Engineer: The target is an SCP2 domain-containing protein from Myxococcia, possibly just one domain of it. Its site is a mostly helical patch, and the binder is a nanobody.

Target sequence: MTDIFRYWTPEFAEYYVAALNDDAGFQKAARKFEDVITLVCLDTPDGKDVCQTLHIDRGRVRQDLEVEDAPGAMRARPFDKKVTMARTTTPYAIWCRLDRGQMNVAQALVSPDYKVEGPKLKIARSLGVLNALSAVASKLPKSY

Starting nanobody: EVQLVESGGGLVQAGGSLRLSCVASGITVSTAVIAWYRQPPGNERDWVATIFEGKIDYADSVKGRFTVSRDNAKNTLYLQMNSLEPEDTATYYCWDFVNEIWGQGTLVTVSS

Predicted complex (target, then binder):
Amino acid sequence: MTDIFRYWTPEFAEYYVAALNDDAGFQKAARKFEDVITLVCLDTPDGKDVCQTLHIDRGRVRQDLEVEDAPGAMRARPFDKKVTMARTTTPYAIWCRLDRGQMNVAQALVSPDYKVEGPKLKIARSLGVLNALSAVASKLPKSY
Amino acid sequence: EVQLVESGGGLVQAGGSLRLSCVASGITVSTAVIAWYRQPPGNERDWVATIFEGKIDYADSVKGRFTVSRDNAKNTLYLQMNSLEPEDTATYYCWDFVNEIWGQGTLVTVSS
């Protein structure tokens, strides 16, 4: 039986990565994708800032996870294209709206509520992979 | 410098139609990622539609009534709004994703 973890906790992040590696839909969507995507969640209910960096190699995923007390030093970290293709930053409440289907990924990508850093046209062209990432997260049991 | 200028707003009766324009300079609309947003009086900006490389995504609330198109020769994006309802009353904005630039907006008022 899988425990119920709060969205954007280290426990959920580990569960999510395992689910990505087992999901046939994600494997198909990412079969030609080899890059690094960084997702940042500010002001979680636990008072944290969370930075999840996903290393994706044609459907296989590993993560680096950083957790700081909010407001964290990560908020001042400059974007570094040598570390990640894209970094997307928004508060916990906004991530929850996406996860609950109250907005879709295409809307979120161009939303001023999401700070998107990196080569914007390449990120837009990666929408299929981004949709697949969101789809796996949304179907996993979690609390908010 | 990148600029987006909206025009074509005005007063229209419910059930009517209106076409908004978003004229771009400093970018090419055919390759840009541009979104239409609207801000109803006293409310947050709501996403309306996004166009990128011929693919257009619409908010559920406007699907079937609103259509995005472009005229590359005029470097202009259009929002055709049909079957307008009082709930469509808002200031309408273009947003350029790549440069993070808003237009100044154009007001649409739909009277019942």

Analyst: Every structure and binding outcome here is a prediction from a modelled interface, not a measurement. The target site combines nonpolar A106, L109, V110, P112, V116, L121, I123, A124 and L127 with polar N104, Q107 and S111 and positively charged K120 and R125. Numbering is sequential along each chain, rather than by an antibody scheme.

Engineer: What happens with W95Y, in the binder's CDR3 loop?

Analyst: W95 rests against target V110 and hydrogen-bonds to its backbone. The replacement is predicted to be advantageous, so it enters the parent sequence, the best design so far, on which each mutant is built. Y95 loses the bond and only grazes V110, so the contacts don't explain the gain.

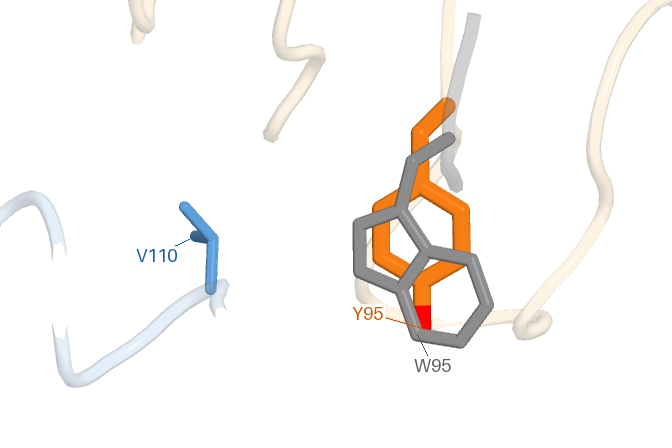
W95Y beside target V110, with the old side chain gray, the new one orange and target residues blue. Throughout, dashed lines are the polar contacts of just the one model drawn; the text counts only contacts that most of the models share.

Engineer: And E53G in CDR2, together with Y95G?

Analyst: Binder E53 forms a salt bridge with target R125, while Y95 brushes V110. This mutant is far inferior by the score. It has no reliable pose from which to read contacts. Glycines remove side chains and may loosen both loops, but neither replacement can be blamed alone.

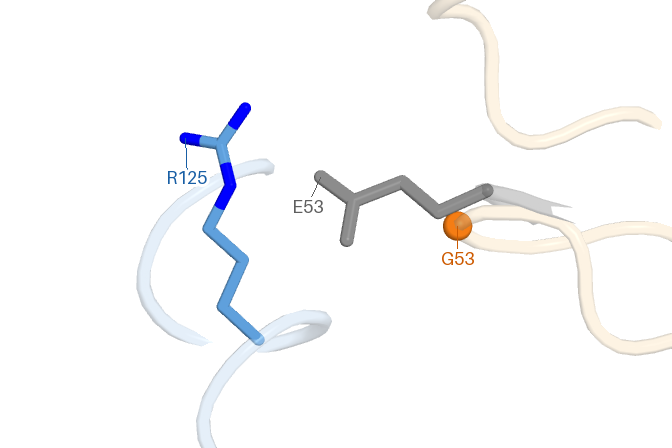
E53G near target R125, overlaid on the parent's pose.

Engineer: What about reversing that charge with E53R?

Analyst: The same glutamate, paired with target R125, is now replaced alone. The change is predicted to be severely damaging. The binder's placement is uncertain, but repulsion between the two arginines is a plausible cause.

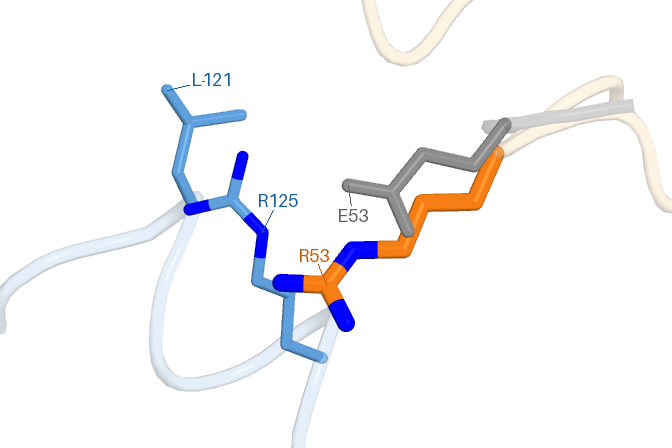
E53R near target L121 and R125, overlaid on the parent's pose.

Engineer: How does F52H fare, next door in CDR2?

Analyst: F52 lies against target L121, A124 and R125. Histidine is much inferior to it by the score. No dependable pose emerges; a more polar ring probably suits this largely nonpolar patch poorly.

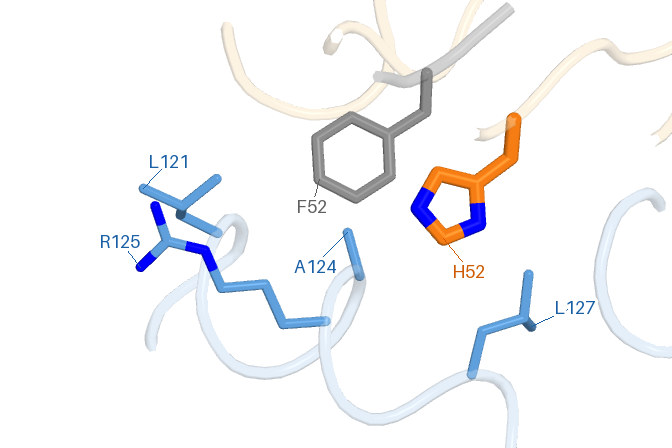
F52H among target L121, A124, R125 and L127.

Engineer: Suppose two acids trade lengths, as D57E and E100D?

Analyst: D57 in CDR2 touches target A106, and E100 in CDR3 makes a salt bridge to target K120. The pair is predicted to be tolerated, with essentially no change, and the parent sequence stays. E57 still touches A106, while the shorter D100 scarcely reaches K120. Binder A35 and Y95 gain packing against V110, and binder Y37 gains a hydrogen bond to the target's S111 backbone, which may offset the lost bridge.

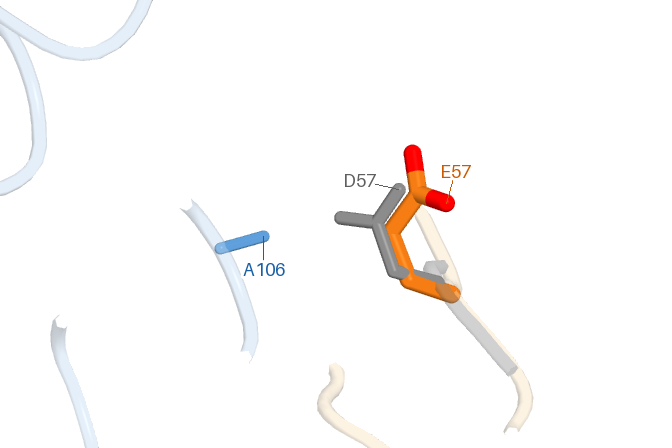
D57E beside target A106.

Engineer: What does adding a hydroxyl through F52Y do?

Analyst: It alters the ring that meets target L121, A124 and R125, and is predicted to be damaging. The new contacts are uncertain, but burying a hydroxyl without a partner could be costly.

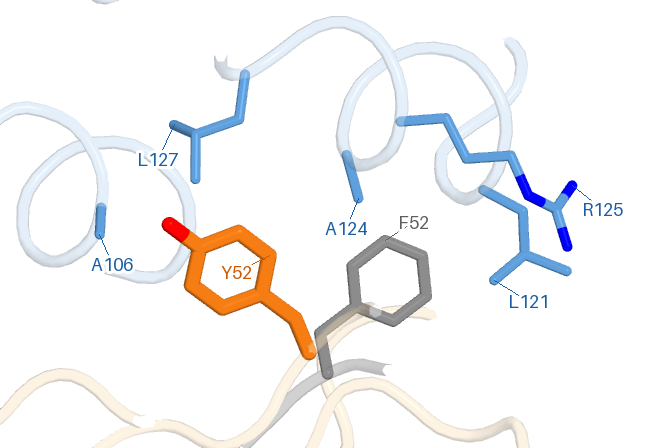
F52Y near target A106, L121, A124, R125 and L127, overlaid on the parent's pose.

Engineer: And F52W with Y95T?

Analyst: F52 covers that same target patch, and Y95 makes only glancing contact with target V110. By the score, the mutant is greatly inferior. It cannot be placed confidently. Tryptophan may be too bulky at 52, though the threonine could also contribute.

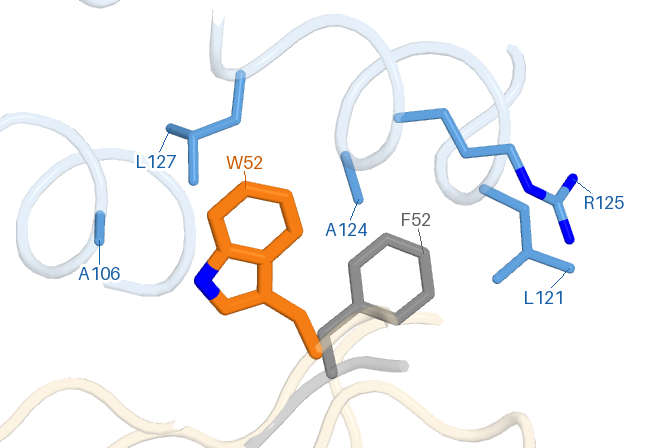
F52W near target A106, L121, A124, R125 and L127, overlaid on the parent's pose.

Engineer: What about F97Y in CDR3?

Analyst: F97 nestles among target L109, V110, V116 and K120, and its backbone hydrogen-bonds to K120. The replacement is predicted to be highly damaging. With no trustworthy pose, I can only infer that the hydroxyl fits badly among these mostly nonpolar side chains.

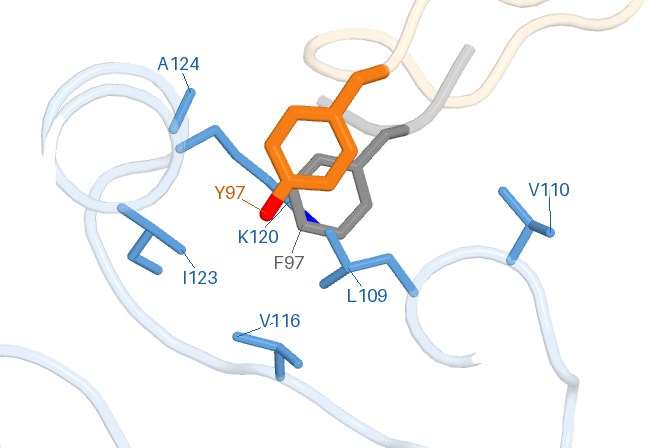
F97Y among target L109, V110, V116, K120, I123 and A124.

Engineer: How do E53Y and E100N behave together?

Analyst: These binder glutamates pair with target R125 and K120, respectively. The mutant is far inferior to the parent sequence by the score. Its pose is unresolved. Giving up both salt bridges may be costly, as may a large ring at 53, and the effects can't be separated.

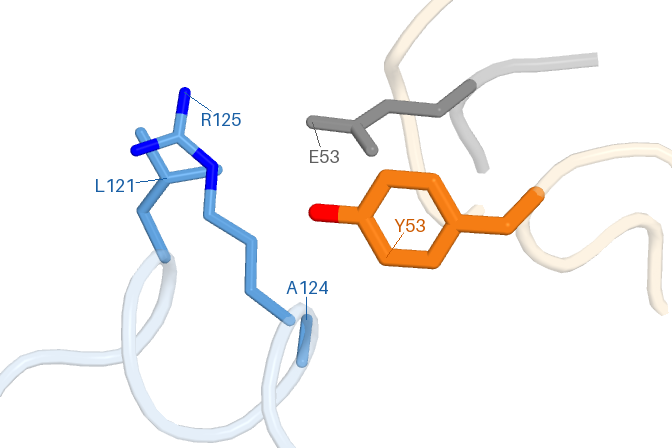
E53Y beside target L121, A124 and R125.

Engineer: What if position 97 takes a flexible chain, F97M?

Analyst: That removes the ring lying against target L109, V110, V116 and K120. It is predicted to be strongly damaging, and gives no convincing pose. Methionine is also nonpolar, so a broad, rigid ring seems to matter here.

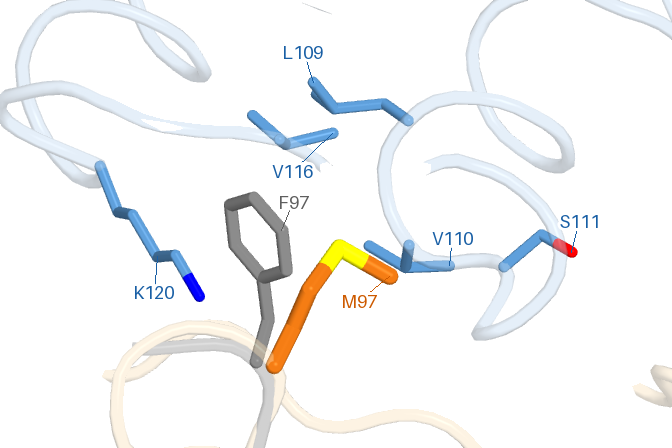
F97M near target L109, V110, S111, V116 and K120, overlaid on the parent's pose.

Engineer: And E53W by itself?

Analyst: The binder again gives up its partner for target R125, and the mutant is inferior by the score. Its contacts are unclear. Presumably the bulky ring doesn't fit well enough to repay the lost salt bridge.

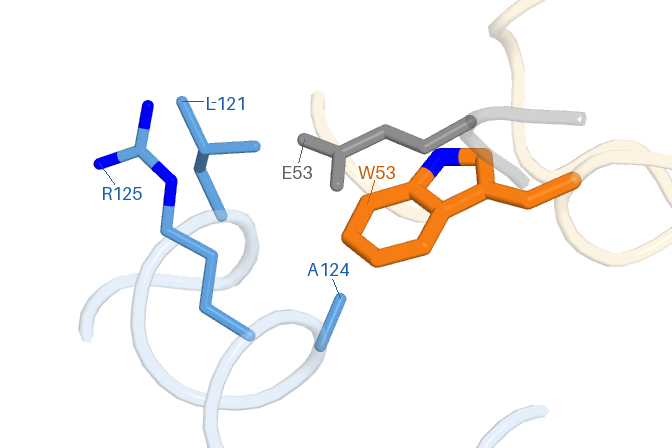
E53W beside target L121, A124 and R125.

Engineer: What comes of combining E53R with V98G?

Analyst: E53 bridges to target R125, and V98 in CDR3 leans on target L121. The combination is predicted to be very damaging. No reliable arrangement appears. E53R alone already carries a large penalty, so this says little about the valine.

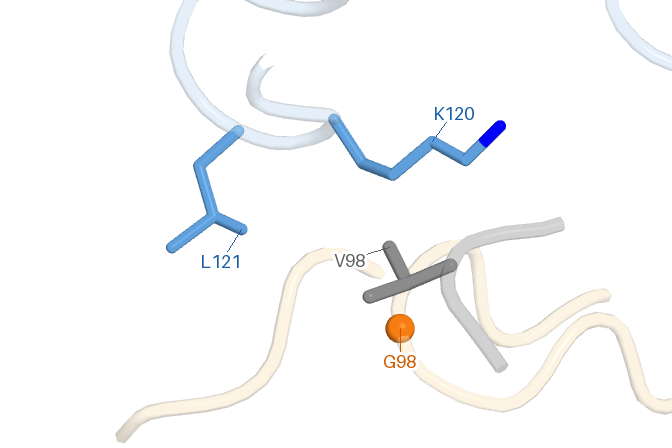
V98G beside target K120 and L121.

Engineer: How about D57N with F97W?

Analyst: D57 touches target A106, while F97 sits among target L109, V110, V116 and K120. This mutant is superior by the score, and both replacements join W95Y in the parent sequence. N57 still meets A106. W97 keeps the packing and the backbone bond to K120, and adds a hydrogen bond to the backbone of L109. Tryptophan offers a broad nonpolar face with an NH donor, which may explain the gain, although its effect isn't isolated from D57N.

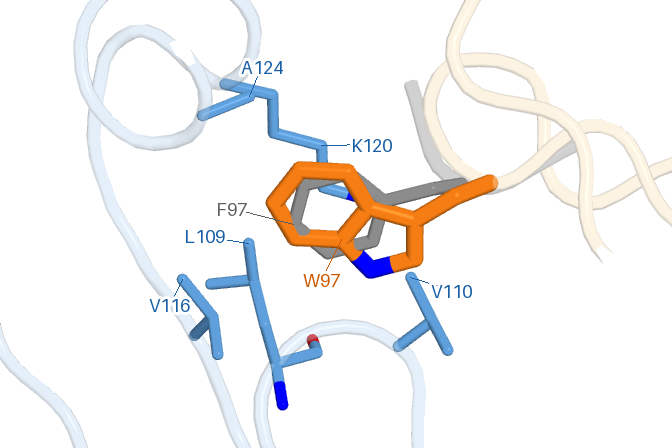
F97W among target L109, V110, V116, K120 and A124.

Engineer: What does T31D do in CDR1?

Analyst: T31 only skims target L121. The replacement is predicted to be advantageous and is carried forward. D31 has the same marginal contact, so packing doesn't explain the result. Longer-range attraction to target K120 and R125 is one possibility.

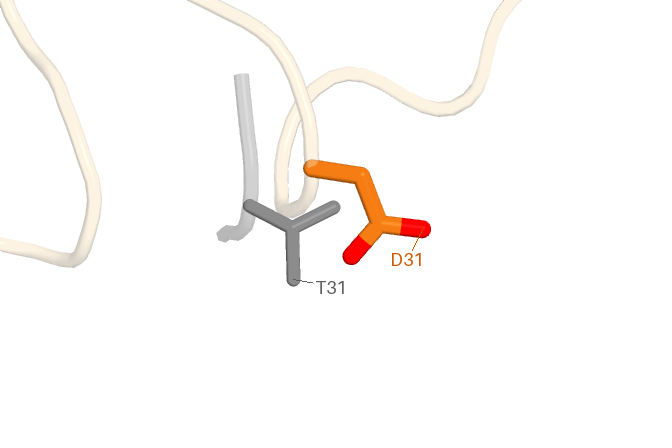
T31D, with no target residue close enough to be drawn.

Engineer: How does F52H fare in this updated parent sequence?

Analyst: F52 still rests on target L121, A124 and R125. Histidine is again predicted to be severely damaging. The pose is again doubtful, consistent with polarity being unwelcome here in either background.

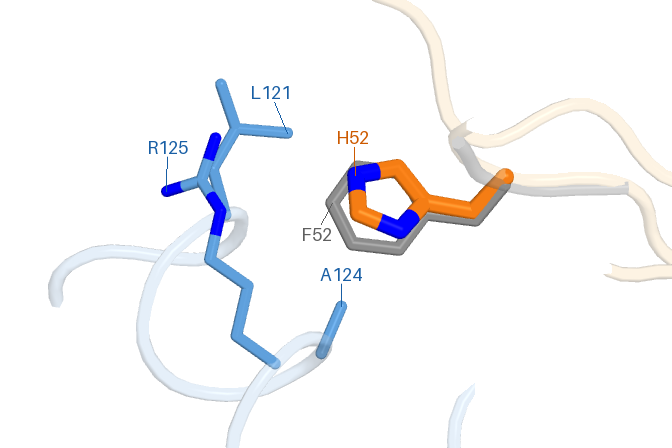
F52H near target L121, A124 and R125, overlaid on the parent's pose.

Engineer: What about T50V, F52V and E53L together in CDR2?

Analyst: T50 hardly reaches target V110, F52 contacts L121, A124 and R125, and E53 both lies against R125 and forms a salt bridge with it. The mutant is superior by the score and becomes the parent sequence. V50 now packs against target A106 and V110, V52 against A124 and L127, and L53 against A124 and R125. So neither the ring at 52 nor the charge at 53 is indispensable. Branched nonpolar side chains may fit this surface well as a set, but none can take the credit alone.

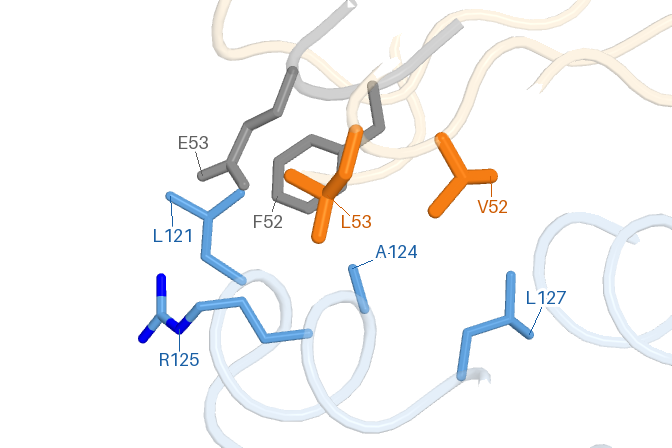
F52V and E53L beside target L121, A124, R125 and L127.

Engineer: And enlarging that leucine with L53W?

Analyst: L53 lies against target A124 and R125. The replacement is predicted to be heavily damaging and isn't kept. W53 hydrogen-bonds to the backbone of A124, but the leucine's packing is gone and other contacts shift. Binder V52 moves from target A124 to A106, and binder N57 trades A106 for a hydrogen bond to target N104. Target V110 gains contact with binder W47 but loses it with W97. The large ring probably pushes the interface into a poorer fit.

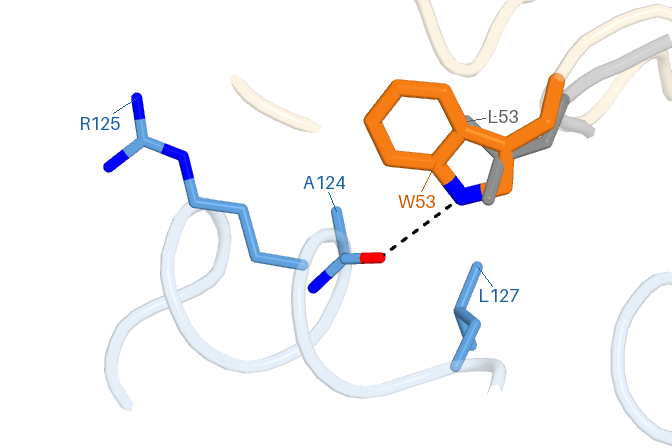
L53W near target A124, R125 and L127, with the parent overlaid on the mutant's pose.

Engineer: Which design is best overall?

Analyst: The one carrying T31D, T50V, F52V, E53L, D57N, W95Y and F97W. It is far superior to the start by the score, and its interface is predicted with confidence.

Final nanobody: EVQLVESGGGLVQAGGSLRLSCVASGITVSDAVIAWYRQPPGNERDWVAVIVLGKINYADSVKGRFTVSRDNAKNTLYLQMNSLEPEDTATYYCYDWVNEIWGQGTLVTVSS

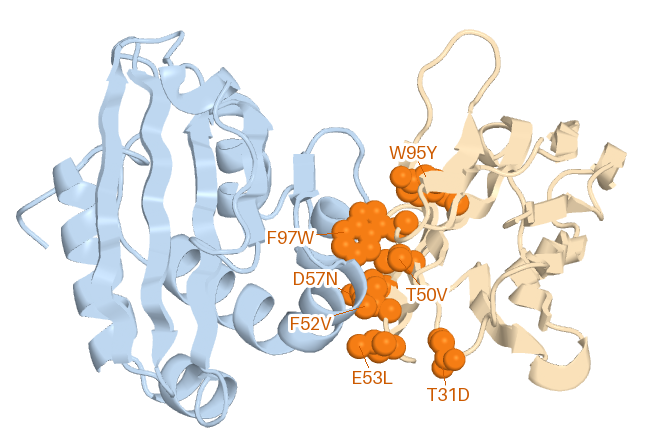
The whole final complex, with the target pale blue, the binder pale orange and side chains that differ from the start as orange spheres.

Engineer: So what does this target want from a binder?

Analyst: The predictions favor well-fitted nonpolar packing, supported by hydrogen bonds to the target's backbone. In CDR3, that means a large aromatic at 97 against target L109, V110, V116 and K120, with tryptophan faring best when accompanied by N57. In CDR2, they favor V50, V52 and L53 as a group, covering target A106, V110, A124, R125 and L127.

Around these, binder Y37 bonds to the backbone of target V110, W47 meets Q107, N57 meets A106, V98 lies against K120 and L121, and E100 pairs with K120, though none of these positions is varied alone. Tyrosine at 95 and aspartate at 31 are also favored, for reasons the contacts leave open.

The predictions argue against histidine or tyrosine at 52, arginine or tryptophan at 53, and tyrosine or methionine at 97. Glycines at the interface, tryptophan at 52 and tyrosine at 53 also warrant caution, though that evidence comes only from combined replacements.